# Nanobody substitutions against an AraC family regulator

The target was an AraC family transcriptional regulator from Bacillales.

Target sequence: MIDSSNFATMMQQFKADKFIGKRMRLSCFLKTKDVDTFSGMWMRVDNAFDDVLQFDNMSNRPIKGTTQWNRYTIVLDVPSESSVISFGVILTGQGIIWADQFRFEEVDKNVATTNLEIQTELLDEPVNLSFEEEIS

Starting nanobody: EVQLVESGGGLVQAGGSLRLSCAASGFSFDIKSMTWYRQAPGKEREWVAAISKDGDTAYADSVKGRFTISRDNSKNTVYLQMNSLKPEDTAVYYCNVKLRDERGGTVAYWGQGTQVTVSS

Co-folded model of the target and the binder:
Amino acid sequence: MIDSSNFATMMQQFKADKFIGKRMRLSCFLKTKDVDTFSGMWMRVDNAFDDVLQFDNMSNRPIKGTTQWNRYTIVLDVPSESSVISFGVILTGQGIIWADQFRFEEVDKNVATTNLEIQTELLDEPVNLSFEEEIS
Amino acid sequence: EVQLVESGGGLVQAGGSLRLSCAASGFSFDIKSMTWYRQAPGKEREWVAAISKDGDTAYADSVKGRFTISRDNSKNTVYLQMNSLKPEDTAVYYCNVKLRDERGGTVAYWGQGTQVTVSS
């Protein structure tokens, strides 16, 4: 059970080595109560340099309000340069989320991925947080 | 608050050397990869070199054999040793870190940059 007023996550990470070249499905049962902003399951695949290669946080299908137990899935590829796979459950804002029966299994390439567009900032981060703004 | 402060740039003759530093704070430096980028006038920002939390390194082809990235976790600092500099290396050099945002995605943080000018 994850209960938070702002942001909370449960997370596990493991090496990608045994899964390279495979399409992997992460699934679990989720149940919610009074979720007002955003909740869901998430998964990402990173290379050794913290670059995201595959990612899904259910932001296009967020779980809100009060829901009964339902099974949710994420399907991502594990490219050859993968180093770390991470997954978990996220709750933003108010509410409660329960998770049970995680499964992580290889699926056929005919199963569609659920990968979301990655917000990798190669160009434009307008906020300079190095604290060297030209104040004056 | 995340801060990245680059230093060590300057004017140098072709064939010369410079060592850039990036002092970092506001995050767990020892478990994150650090990256150098550069941007020449009128061009897109380009990746230069990266170092993982475990010390593995990668370099752009244009700088291999001339640049060395390193880190000192006791000082929360990443370095770029630049040797055999060429006029083509003239650019603003930026330090970068990628952190997880509140929804599991990624937010990139950049320093203000340090100017490197290589004269012929």

All structures and outcomes were computed rather than measured, with each effect judged by comparing predicted interfaces.

## CDR3 and the target's 48–52 loop

The first trial was V107E in the binder's CDR3 (numbering is sequential along each chain), and the variant was predicted to bind about as strongly as the starting design. Neither valine nor glutamate kept a steady contact with the target. The starting design remained the baseline.

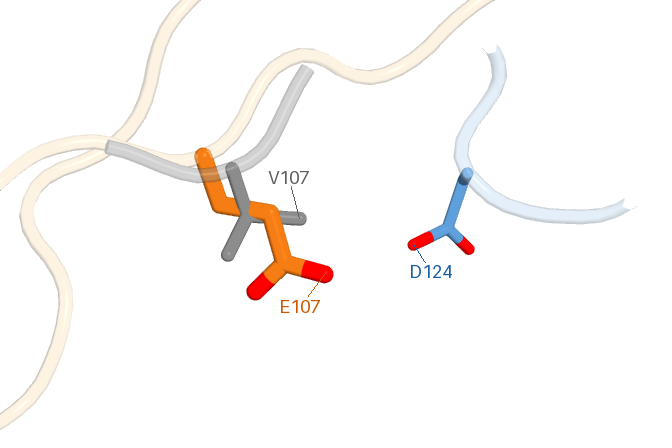
V107E is shown with target D124, with the old side chain gray, the new one orange and the target blue. The close-ups each come from a single predicted structure, whose polar contacts are dashed; only those that persist from model to model count as bonds in the text.

Introducing S33I in CDR1 sharply lowered predicted binding. The serine had rested against target F49 and D50, hydrogen bonding to D50 and the backbone of A48. Isoleucine gave no reliable pose, plausibly because it added bulk and removed the hydroxyl from a snug polar site.

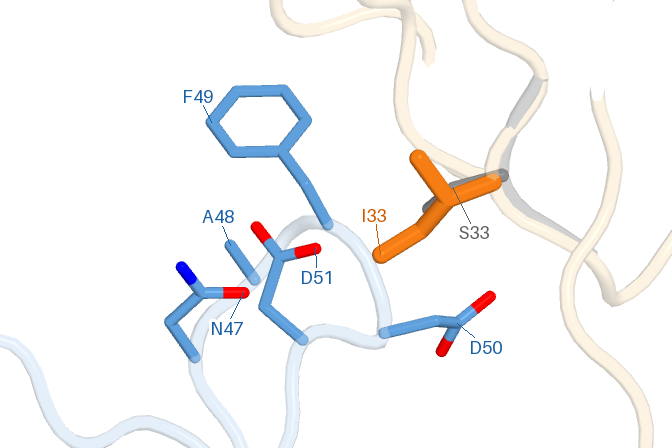
S33I is overlaid on the earlier pose beside target A48, F49 and D50.

Predicted affinity for the CDR3 variant T106I went down. Threonine had hydrogen bonded to target R44, which an isoleucine side chain cannot do, but the variant's placement was too uncertain to establish the cause.

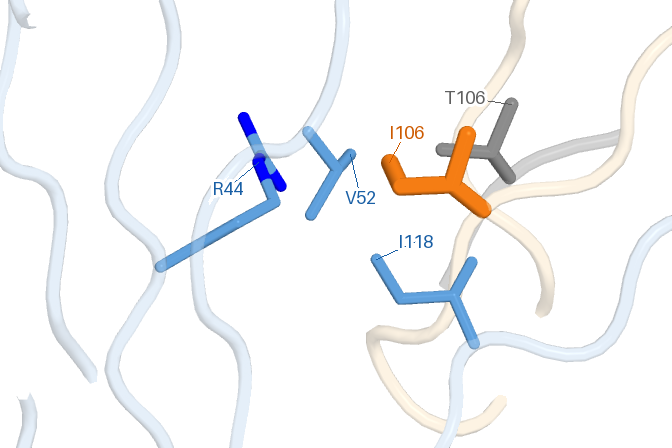
T106I is shown with target R44, V52 and I118.

The S52T+D56N+G104I variant was predicted to bind far less strongly than the baseline. In CDR2, S52 had leaned on target F49 and D56 had grazed it, while the backbone of binder G104 had hydrogen bonded to target R44. No dependable pose emerged. Crowding at the glycine was one possible cause, but no substitution was isolated.

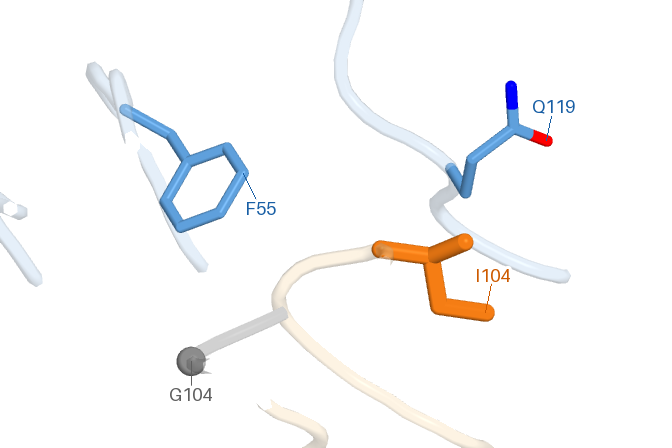
G104I is overlaid on the earlier pose with target F55 and Q119.

Introducing S33Y greatly lowered modelled binding, and the complex could not be placed with confidence. Tyrosine kept a hydroxyl, but at the end of a large ring, probably too far out to replace serine's bonds to target A48 and D50.

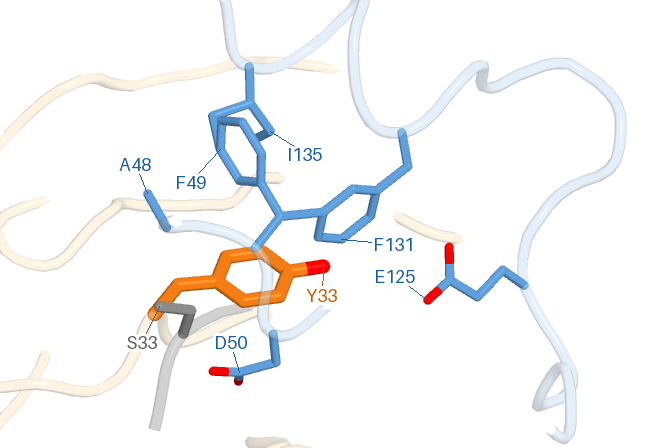
S33Y is shown with target residues including A48, F49 and D50.

## The target's F38 patch and CDR1

Predicted affinity for R103L, in CDR3, went up. Arginine had lain against target F38 and I90; leucine kept the F38 contact and the backbone hydrogen bond to target N57. Nearby, binder T106 traded its hydrogen bond to target R44 for packing against R44 and V52. An uncharged side chain may have suited the hydrophobic patch better. This variant became the baseline.

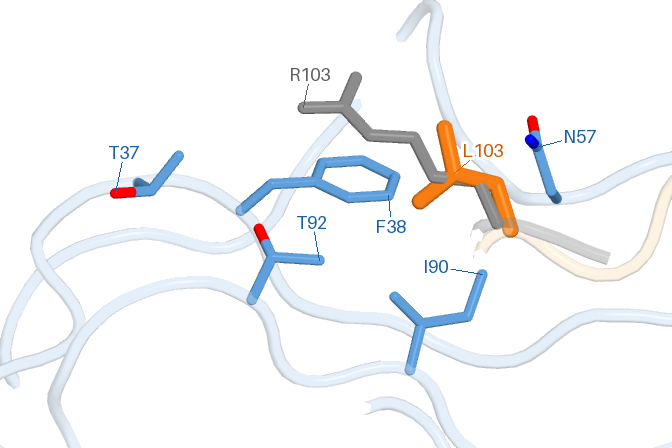
R103L is shown with target F38, N57 and I90.

On this background, S33I was predicted to bind far less strongly than the baseline. Serine had still held target A48, F49 and D50, and isoleucine again left the pose unresolved. The change in CDR3 had apparently done nothing to relax the demands on CDR1.

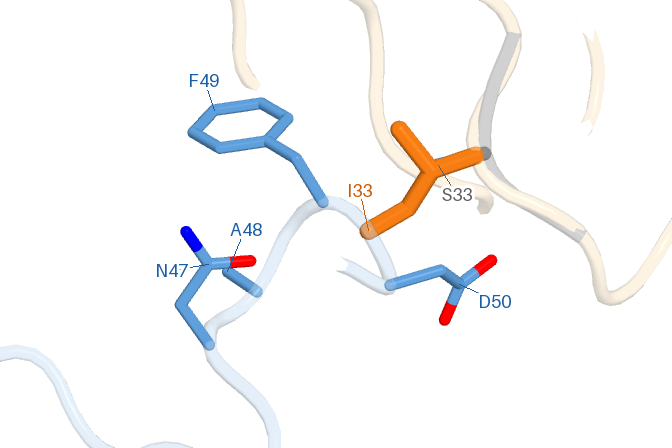
S33I is superimposed on the earlier pose with target N47, A48, F49 and D50.

Introducing S28T+K32S+L103R lowered predicted binding. Binder position 28 had no lasting contact either way, but K32's salt bridge to target D50 dwindled to a glancing touch from serine. The pose shifted, with R103 back on target I90 and binder T106 again hydrogen bonding to target R44 instead of packing. Both the lost salt bridge and the reversal at 103 could have contributed.

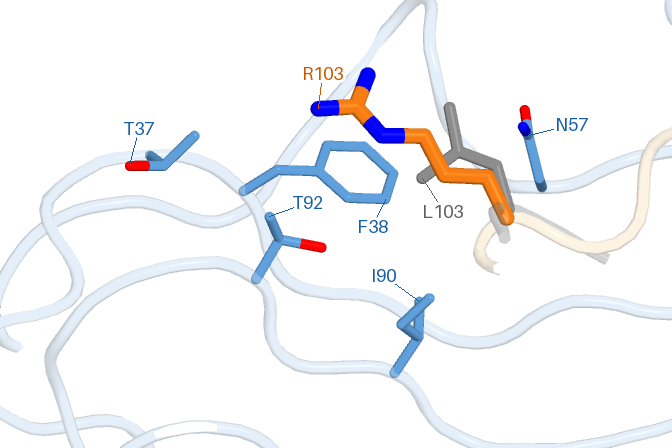
L103R is shown with target F38, N57 and I90.

## The target's N-terminal segment

Predicted affinity for E102R, in CDR3, stayed about the same. Glutamate had only brushed target A8, whereas arginine, in a shifted pose, lay against target F7 and made a backbone-to-backbone hydrogen bond with A8. The added contacts brought no evident benefit, and the substitution was not kept.

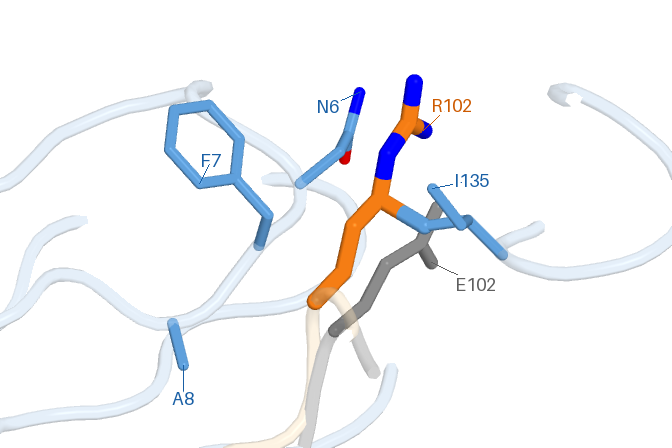
E102R is shown with target N6, F7 and A8.

The S52T+R100M+E102R variant was expected to bind about as strongly as the baseline. T52 reached target A48 as well as F49, and M100 settled against target M11, W42 and R44, where arginine had contacted M10. R102 only skimmed target F7 and I90. As the pose moved, binder G105 and T106 hydrogen bonded to R44, and T106 lost its packing. Gains and losses may have cancelled, and the baseline stood.

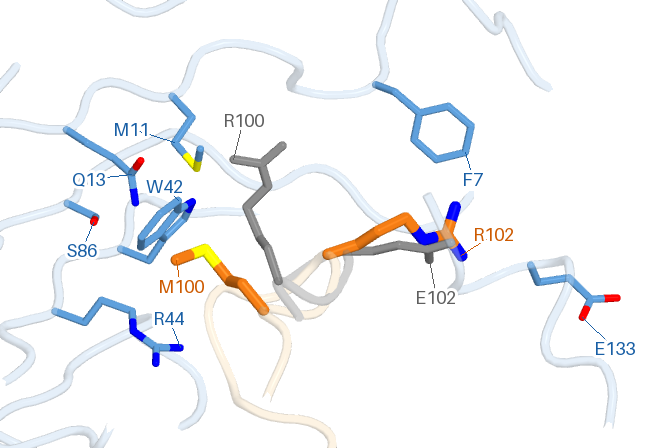
R100M and E102R are shown with target residues including F7, M11, W42 and R44.

## Around target A48 and F49

Introducing S33R lowered computed binding steeply and left no trustworthy pose. Arginine might have seemed a match for the acidic target residues D50 and D51, but serine's close hydrogen bonds to A48 and D50 probably depended on a short side chain.

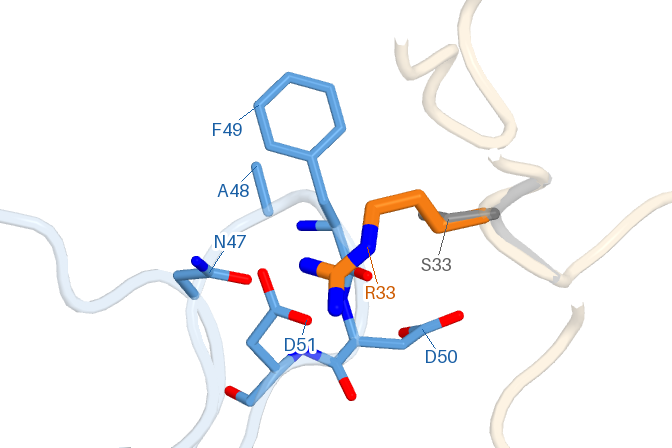
S33R is overlaid on the earlier pose with target residues N47 through D51.

Predicted affinity for S52N went up. Asparagine preserved serine's contact with target F49 and added a hydrogen bond to the backbone of target A48. The pose shifted, and binder S33 gave up its own bond to that backbone. The longer amide may have been better placed to serve A48, leaving S33 bonded to target D50. S52N joined R103L in the baseline.

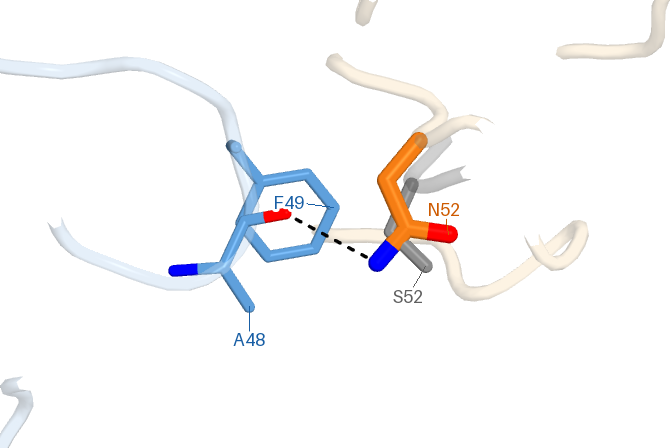
S52N is shown with target A48 and F49.

## CDR3 against target D51 and R44

The T57V+K98L+L103V variant was predicted to bind far less strongly than the baseline. Binder position 57 grazed target F49 before and after. L98 still touched target D51 but could not form lysine's salt bridge, while V103 kept target F38 and N57 and added I90. In the shifted pose, binder E102 lost the backbone bond to target A8 that it made in this baseline, and T106's packing gave way to hydrogen bonds from G105 and T106 to target R44. The missing salt bridge was a likely contributor, though it was not tested alone here.

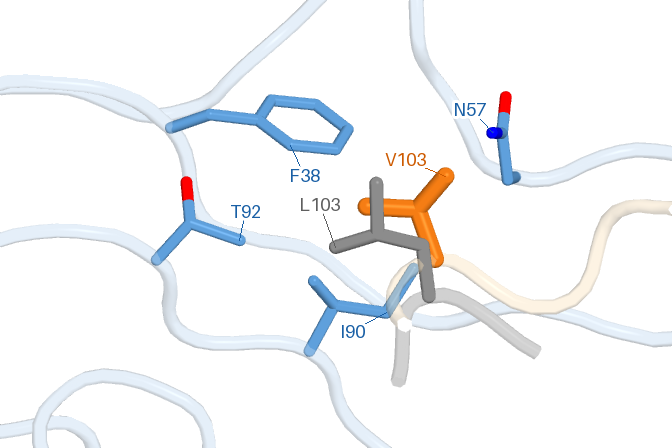
L103V is shown with target F38, N57, I90 and T92.

Introducing G105Q lowered predicted binding. Glycine had made only slight contact with target R44 and F55, and glutamine packed against F55. However, the pose moved: binder E102 lost its bond to target A8, T106 came off R44, and binder R100 gained a salt bridge to target D46 while approaching the like-charged R44. Making room for a side chain seemed to cost more than it returned.

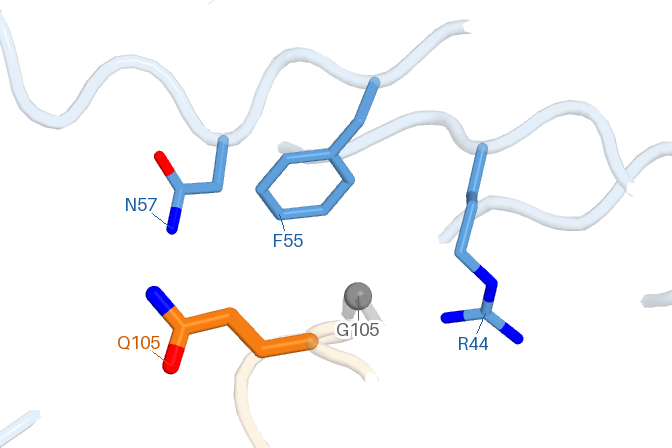
G105Q is shown with target R44, F55 and N57.

Predicted affinity for K98Y fell a long way. Lysine had both packed against target D51 and paired with its charge, and tyrosine yielded no convincing pose. Together with the variant carrying K98L, this suggested that the positive charge mattered.

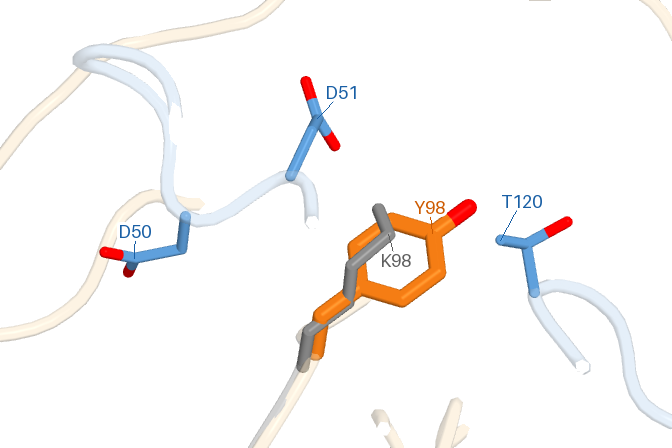
K98Y is overlaid on the earlier pose with target D50, D51 and T120.

The I51T+R100G+G104S variant was modelled as binding far less strongly than the baseline. Binder positions 51 and 100 remained marginal contacts of target F49 and R44, respectively. S104 lost glycine's backbone bond to R44 and merely brushed target F55, N57 and I118. Binder E102 moved from target A8 to W42 and N57, and T106 stopped packing against R44. The rearrangement hinted that the loop needed glycine at 104, although R100G could also have loosened it.

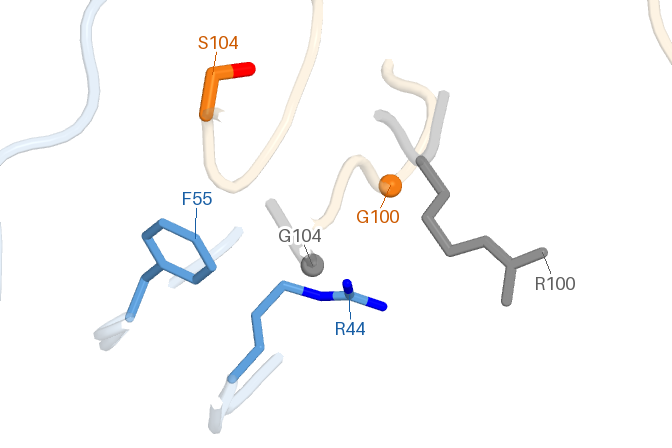
G104S and R100G are shown with target R44 and F55, with the old binder overlaid on the new pose.

## Around target D50

Introducing K32N+S33H+N52M greatly lowered predicted binding. It replaced the side chains that had made a salt bridge to target D50, a hydrogen bond to D50 and a hydrogen bond to the A48 backbone, respectively. No pose could be assigned reliably, and the loss could not be pinned on one substitution.

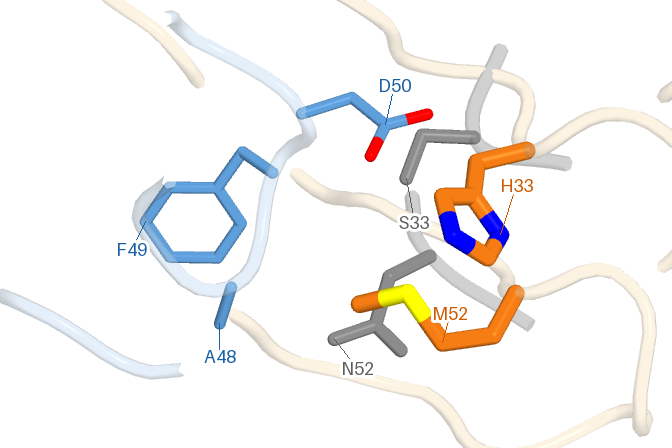
S33H and N52M are shown with target A48, F49 and D50.

Predicted affinity for K32R+E102R+T106L went up. R32 preserved the salt bridge to target D50, and R102 kept the backbone bond to target A8 while adding contact with F7. L106 covered target R44 and V52, as threonine had, and also reached D50. Binder K98 moved its packing from target D51 to D50 but held its salt bridge to D51. No substitution could be credited alone, and E102R had been neutral on an earlier baseline. Since T106I had fared worse, any benefit from leucine presumably depended on shape or background rather than hydrophobicity alone. All three substitutions were kept.

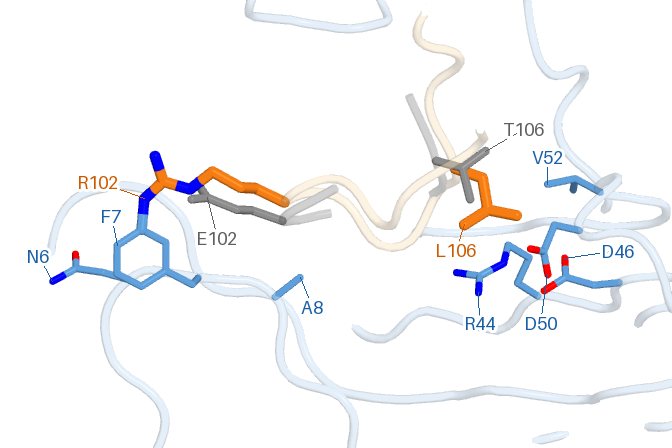
T106L and E102R are shown with target residues including F7, A8, R44, D50 and V52.

## The whole interface

The best design carried K32R+S52N+E102R+R103L+T106L. It had a confidently modelled interface and was predicted to bind far more strongly than the starting nanobody.

Final sequence: EVQLVESGGGLVQAGGSLRLSCAASGFSFDIRSMTWYRQAPGKEREWVAAINKDGDTAYADSVKGRFTISRDNSKNTVYLQMNSLKPEDTAVYYCNVKLRDRLGGLVAYWGQGTQVTVSS

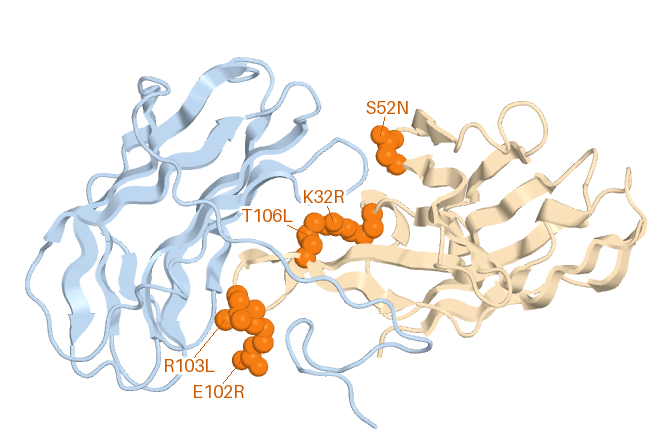
The final complex is shown with the target pale blue, the binder pale orange and the side chains that differ from the start as orange spheres.

The predictions favored a close polar fit around the target's 48–52 loop. On the binder, that meant positive side chains at 32 and 98 for target D50 and D51, a small serine at 33 for D50, and asparagine at 52 for the A48 backbone. Binder A50 and A58, which were never varied, also lay against target F49.

Along CDR3, they favored leucine at 103 against target F38 and glycines at 104 and 105 beside target R44, though 104 was only changed in combination. Leucine at 106, over target R44, D50 and V52, and arginine at 102, against target F7, were favored as a set with R32. Binder positions 100 and 107 appeared more tolerant. The changes to avoid, by these predictions, were bulk at 33, loss of either salt bridge, isoleucine at 106 in the starting background, and side chains on those glycines, even when they added a contact of their own.